# Designing a minibinder for ribosomal protein uL18

The surface this binder covers is a face of β-strands, with the loops that border it, on the bacterial large ribosomal subunit protein uL18. It mixes aromatic and aliphatic side chains with polar ones. The binder is a helical protein of 69 residues that meets this face with its first and third helices.

Target sequence: MKTTRRDATRSRHQRVRRKVVGTAERPRLAVFRSNQHIYAQVIDDAQQHTLAAASTVESDLKSSSGATCDASTAVGKLVAERAIEKGIKAVVFDRGGNLYHGRVKALADAAREAGLEF

Starting binder: QDEFLRLRELYTSNGDPAIENMTLPQLRRVYRRLRRLYARSEDAAHRLFYRYFIADARDQIRRRERAAQ

Modelled complex:
Amino acid sequence: MKTTRRDATRSRHQRVRRKVVGTAERPRLAVFRSNQHIYAQVIDDAQQHTLAAASTVESDLKSSSGATCDASTAVGKLVAERAIEKGIKAVVFDRGGNLYHGRVKALADAAREAGLEF
Amino acid sequence: QDEFLRLRELYTSNGDPAIENMTLPQLRRVYRRLRRLYARSEDAAHRLFYRYFIADARDQIRRRERAAQ
Repeated sequence: MKTTRRDATRSRHQRVRRKVVGTAERPRLAVFRSNQHIYAQVIDDAQQHTLAAASTVESDLKSSSGATCDASTAVGKLVAERAIEKGIKAVVFDRGGNLYHGRVKALADAAREAGLEF
Repeated sequence: QDEFLRLRELYTSNGDPAIENMTLPQLRRVYRRLRRLYARSEDAAHRLFYRYFIADARDQIRRRERAAQ
């Protein structure tokens, strides 16, 4: 497969060479955001298991908007609590293609405050 | 289960938000597939994943249809 020779301009902003991989001992906390929602999951990549997840789409997080940092803080707290309930203490954070600021940062800060180490 | 893993990989493609880069026909196909998978799924984590991406796909379809008017 020869398709990895991408335009250098296209790969300029991503160090995709260092893929974030989670294990059972340090699962991957992955974040996805859209215009109206945010979703977080804690994944054991070796087993392809989602160990915990939370999102603004669920009724427990019903709020006026999933597009705010406050909503992202709520999701970060909830996913961390659910992970800790399953005995997870440490994760490796995967921001994906998102920049580490705004809603993504709010989620991560809340997850740390709730007790996840990363 | 292969379908869930394949969709998770599709939406977590490194570097790009996969759904934001889809054409409208692709997005409609993905939306329909997510809805079918959601209707058949009993796993809570899978169902939450589908709900999120269904909502995102629906929002993006509506935005693109409105822009076409």

Every structure and every change in binding described here comes from a computer model's assessment of predicted interfaces, and none has been measured. Each variant is built on the best design so far, called the template, and compared with it. Mutations always refer to the binder.

## F4E + D16E + L48V + D59S

This variant ranks far worse than the starting design. In the template, binder Leu48 in helix 3 lies against the target's Tyr39, Ala53, Ala54, Ser55 and Glu58, and binder Asp59 hydrogen-bonds to target Gln36. Binder Phe4 and Asp16 only graze the surface.

Valine is shorter than leucine and less comfortable in a helix, so it may fill that patch poorly. The variant has no reliable pose, however, and any of the four mutations could contribute.

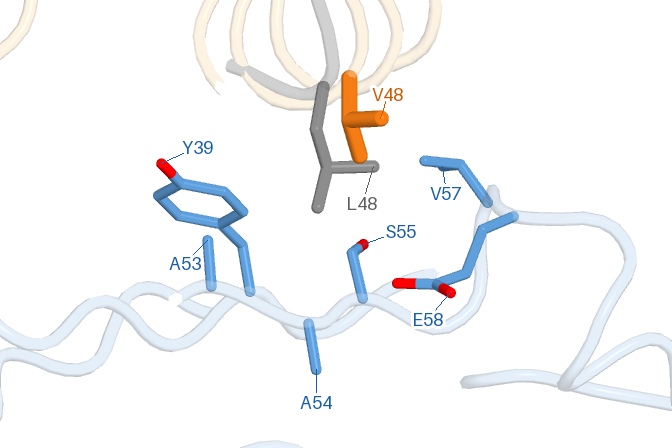
L48V, laid onto the earlier design's pose near target Tyr39, Ala53 and Ser55, with the old side chain gray, the new one orange and target residues blue. Only one of the repeated predictions is pictured each time, with dashes for its possible hydrogen bonds; a bond that most other predictions lack is treated as absent in the text.

## Y52I + A55L + D59S

The prediction puts this combination behind the template, and the model cannot place it with confidence. Binder Tyr52, in helix 3, normally rests on the target's Phe32, His37, Ile38, Tyr39 and Val57 and hydrogen-bonds to the backbone of Phe32 and Ser34. Isoleucine offers neither a flat ring nor a hydroxyl. Leucine at binder position 55 might also crowd target His37 and Val57, and Ser59 may be too short to reach target Gln36.

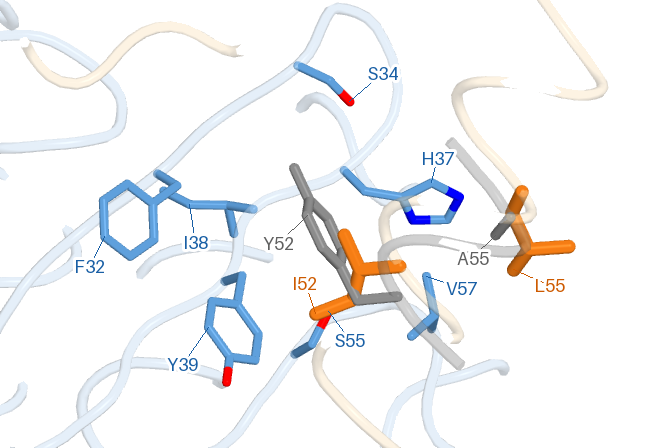
Y52I and A55L, with target residues including Phe32, His37, Tyr39 and Val57.

## Y11L

Y11L is superior by the score and becomes the template. Binder Tyr11, in helix 1, only brushes target Phe32, and leucine makes no lasting contact at all. Elsewhere, binder Tyr52 gains packing on target Ser34, while binder Phe53 leaves target Phe32. Leucine favors helices and may help the binder settle, but the contacts do not clearly explain the gain.

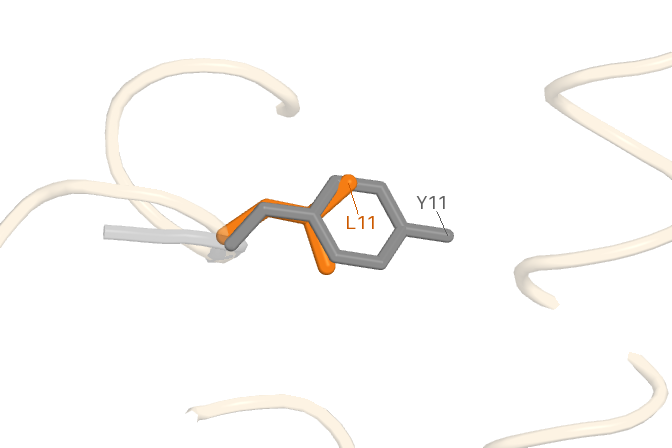
Y11L, with no target residue close enough to be drawn.

## R8H + L10R + N14Y + L48S

These four mutations come out far behind in the prediction, with no dependable pose. Two of them replace substantial contacts. Binder Arg8 reaches from helix 1 to lie on target Ile43 and hydrogen-bond to Thr50 and the Gln48 backbone, a span histidine probably cannot match. Serine at binder position 48 gives up leucine's nonpolar bulk. Binder Leu10 and Asn14 have little contact to lose, so positions 8 and 48 are the likelier causes.

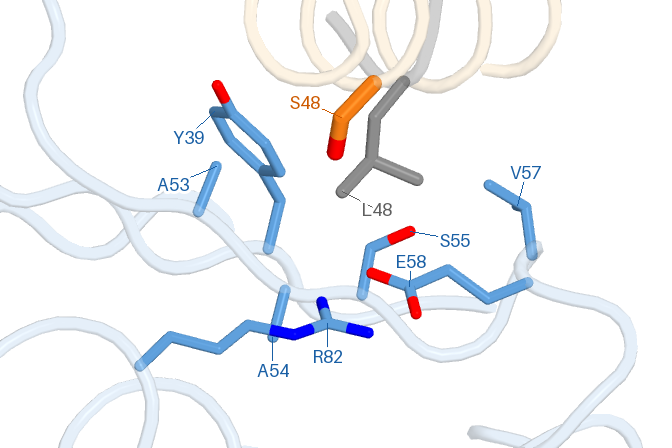
L48S, with target residues including Tyr39, Ala53, Ala54, Ser55 and Glu58.

## Y52F

With this single mutation the design ranks better, and Phe52 is carried forward. Removing the hydroxyl costs the hydrogen bonds to the target backbone, yet the ring still packs against the target's Phe32, Ser34, His37, Ile38 and Tyr39. It also picks up Arg33, while contact with Val57 fades.

The hydrogen bonds are evidently dispensable in the model. A buried hydroxyl must give up its water, and its new partners may not repay that cost here.

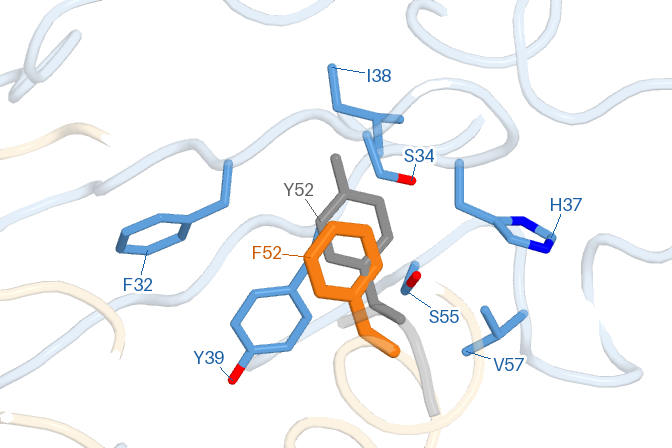
Y52F, with target residues including Phe32, Ser34, His37, Ile38 and Tyr39.

## T23Q + R51V + F52I

This variant is much inferior by the score, and its position on the target is uncertain. Isoleucine again replaces the ring at binder position 52. Beside it, valine replaces Arg51, which lies on target Val57 and hydrogen-bonds to its backbone. Binder Thr23 is in a loop with no regular target contact. Losing the ring is a plausible cause, though two adjacent β-branched residues could also strain helix 3.

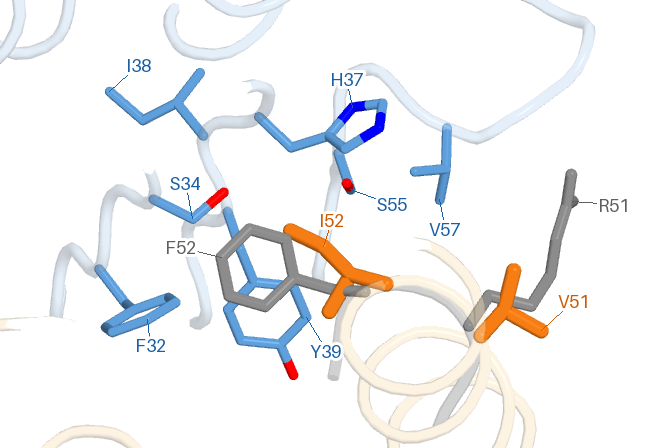
F52I and R51V, with target residues including Phe32, His37, Tyr39 and Val57.

## R8K + F52E + R64Q

The model ranks this set far worse and finds no convincing pose. Glutamate at binder position 52 would put a charge among the target's Phe32, Ile38 and Tyr39, where shedding water is likely to be costly. Lysine keeps the charge of binder Arg8 but lacks the broad guanidinium group suited to bridging target Gln48 and Thr50. Binder Arg64 has no persistent contact. The separate effects cannot be untangled.

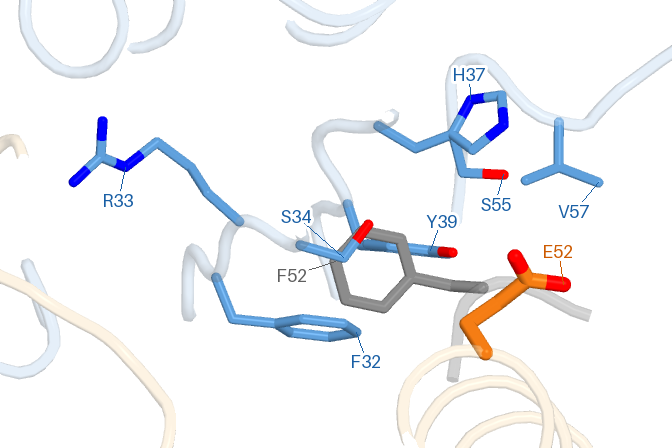
F52E, with target residues including Phe32, Arg33, His37 and Tyr39.

## S13I + D56S + R63E

Here the variant ranks worse than the template. It does form new hydrogen bonds, from binder Ser56 to target Ser34, where Asp56 only packed, and from binder Glu63 to target Asn35. Binder Ile13 merely grazes target Arg17. Meanwhile the unchanged binder Asp59 loses its hold on target Asn35 and Gln36. The new bonds may simply displace a better arrangement along this polar loop.

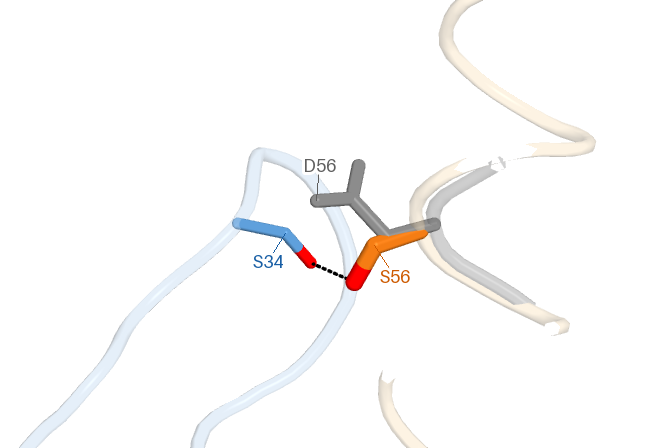
D56S, next to target Ser34.

## N14L + F52V + D59Q + R62Q

This combination falls far behind in the prediction. The pose shifts, and binder Val52 touches only the target's Tyr39 and Val57, a fraction of what phenylalanine covers. Binder Gln59 rests on target Gln36 without aspartate's hydrogen bonds, Leu14 loses a backbone hydrogen bond to target Arg17, and Gln62 stays out of contact.

In the shifted pose, binder Arg8 leaves target Ile43, though binder Asp56 gains a hydrogen bond to target Ser34. The pattern suggests that the ring at position 52 helps seat the whole binder.

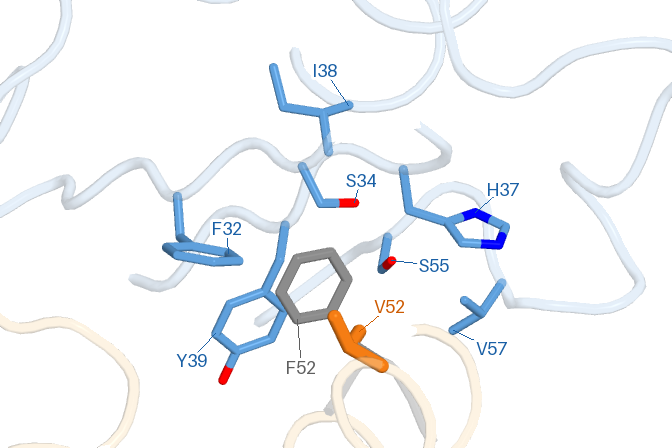
F52V, with target residues including Phe32, His37, Tyr39 and Val57.

## A55S

A55S ranks about level with the template and is not kept. Alanine at this helix 3 position skims target His37, and serine skims both His37 and Gln36. Binder Asp59 loses some packing on target Gln36. Either small side chain seems acceptable at this edge.

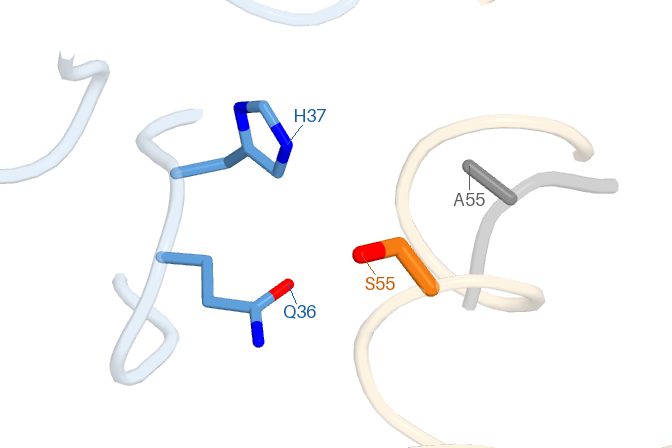
A55S, beside target Gln36 and His37.

## D16E + A45L + R51E

This variant comes out ahead, and all three mutations enter the template. Binder Ala45, in helix 3, touches only target Thr50, whereas leucine extends over Ala52 and Ala53 as well. Small target side chains leave room for a larger nonpolar partner, making A45L a plausible source of the gain, although it is not tested alone.

Binder Glu51 still lies on target Val57 but lacks arginine's backbone hydrogen bond, and binder Asp59 gives up packing on target Gln36. Binder position 16 has no steady contact before or after.

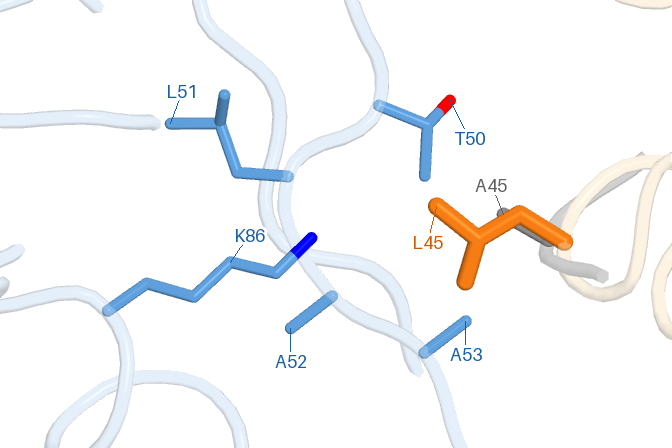
A45L, with target residues including Thr50, Ala52 and Ala53.

## L7Y + N14R + L45H + E65R

By the score this variant is roughly tied, so the template stays. Binder His45 packs on the target's Thr50, Leu51 and Ala52 and hydrogen-bonds to the Thr50 backbone, but it loses leucine's contact with Ala53. Binder Arg14 adds a backbone hydrogen bond to target Arg17, while positions 7 and 65 remain out of contact. Position 45 appears to accept more than one kind of medium-sized side chain.

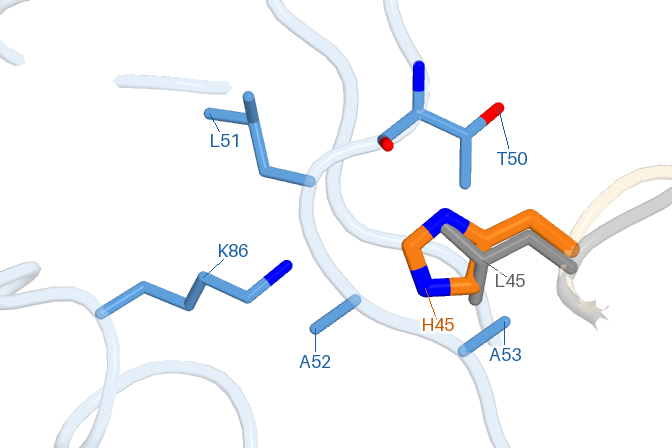
L45H, with target residues including Thr50, Leu51, Ala52 and Ala53.

## R8W + A55S + R63Y

These mutations rank far worse together. Binder Trp8 still packs on target Ile43 but loses arginine's hydrogen bonds to Gln48 and Thr50. Binder Tyr63 contacts target Thr3 instead of skirting Asn35 and Gln36, and binder Asp59 loses its bond to target Asn35. Since A55S was neutral on an earlier template, suspicion falls on the other two mutations. Packing alone may not be enough at binder position 8.

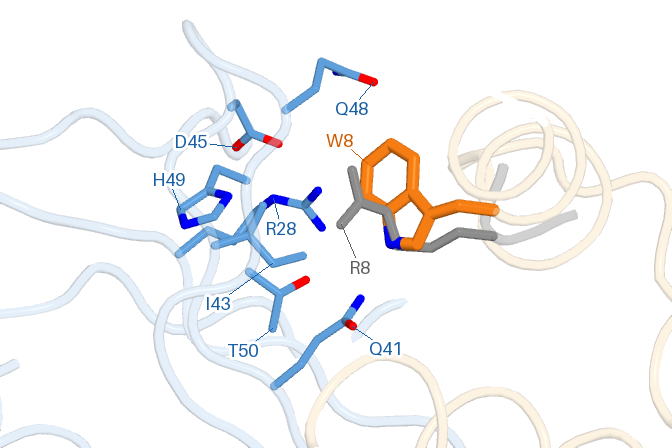
R8W, with target residues including Ile43, Gln48 and Thr50.

## D2S + S13E + A44P + A55S

The prediction places this variant ahead, and it becomes the template. Binder Ser13, in the loop after helix 1, has no steady partner. Glutamate there packs on target Arg18 and forms salt bridges with Arg18 and Arg28, which may outweigh repulsion from the nearby target Asp45.

Binder Ser2 and Pro44 make no regular target contact, and Ser55 stays at the edge by target Gln36 and His37. S13E is the most evident explanation, though effects of the others on the binder's fold cannot be excluded.

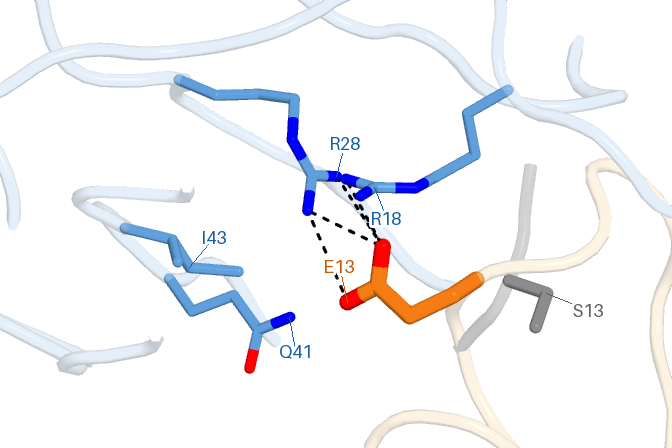
S13E, with target Arg18, Arg28, Gln41 and Ile43.

## L5E + T12Q + E13A

This variant is inferior by the score. Binder Ala13 loses the salt bridges to target Arg18 and Arg28. In helix 1, Glu5 still packs on target Gln48 and Gln12 on target Phe32, as their predecessors do, and binder Phe53 regains contact with target Phe32. The result fits a useful role for Glu13, although the two more polar helix residues may share the cost.

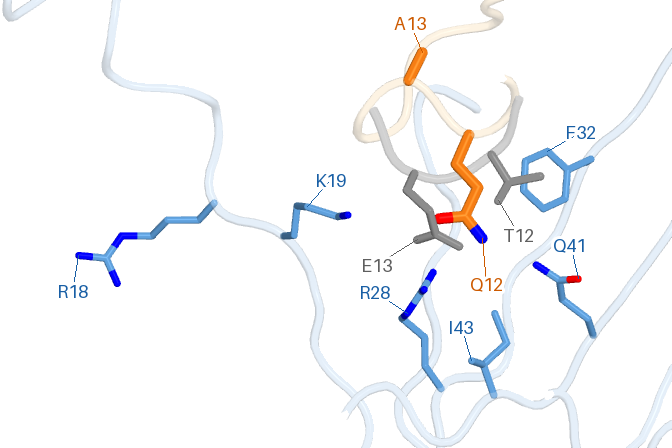
T12Q and E13A, with target residues including Arg18, Arg28 and Phe32.

## Q1M

Q1M leaves the ranking essentially unchanged and is not adopted. Neither glutamine nor methionine at the binder's N-terminus holds a contact with the target, which fits the lack of effect.

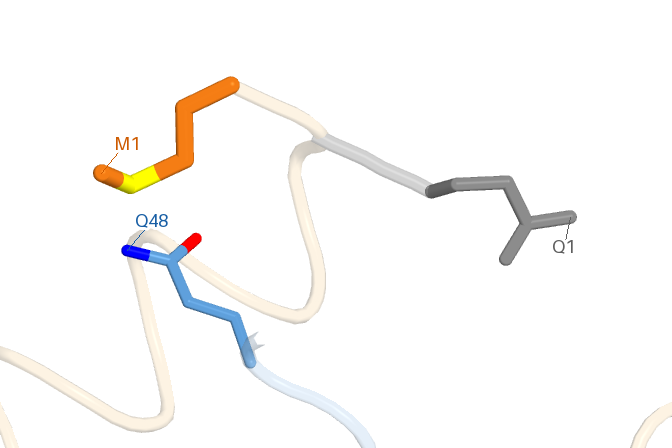
Q1M, with the old binder laid onto the new pose and target Gln48 drawn.

## The best design

The best design carries D2S + Y11L + S13E + D16E + A44P + A45L + R51E + Y52F + A55S. It ranks far better than the starting binder, and its interface is predicted with confidence.

Its sequence: QSEFLRLRELLTENGEPAIENMTLPQLRRVYRRLRRLYARSEDPLHRLFYEFFISDARDQIRRRERAAQ

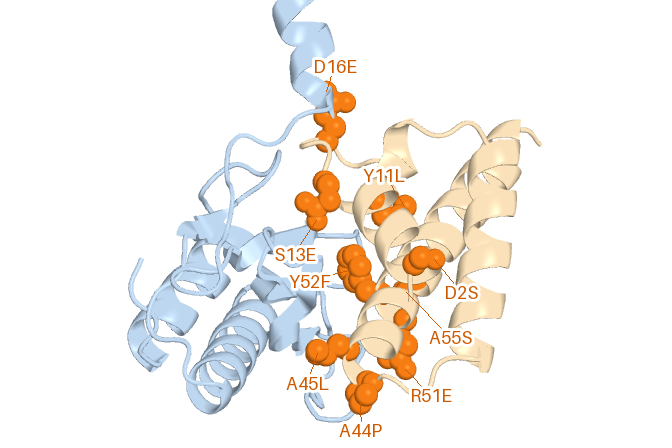
The whole final complex, with the target pale blue, the binder pale orange and the side chains that differ from the start as orange spheres.

## What this target wants from a binder

The predictions favor an aromatic ring at binder position 52, against the target's Phe32, His37, Ile38 and Tyr39, with phenylalanine ahead of tyrosine. Along the same helix they favor leucine at 48, over target Tyr39 and Ala53 to Ser55, and leucine or perhaps histidine at 45, over target Thr50 and Ala52. Alanine or serine serves at binder position 55.

Around this core, the preferred polar residues are binder Arg8, bonded to target Gln48 and Thr50, binder Glu13, paired with target Arg18 and Arg28, and binder Asp59, facing the target loop at Asn35 and Gln36.

The changes to avoid are aliphatic or charged residues at binder position 52, smaller ones at 48, and replacements for Arg8, Glu13 or Asp59. Each appears only alongside other mutations, so these cautions are inferences. Extra hydrogen bonds do not guarantee better predicted binding, particularly when existing contacts are lost along the way.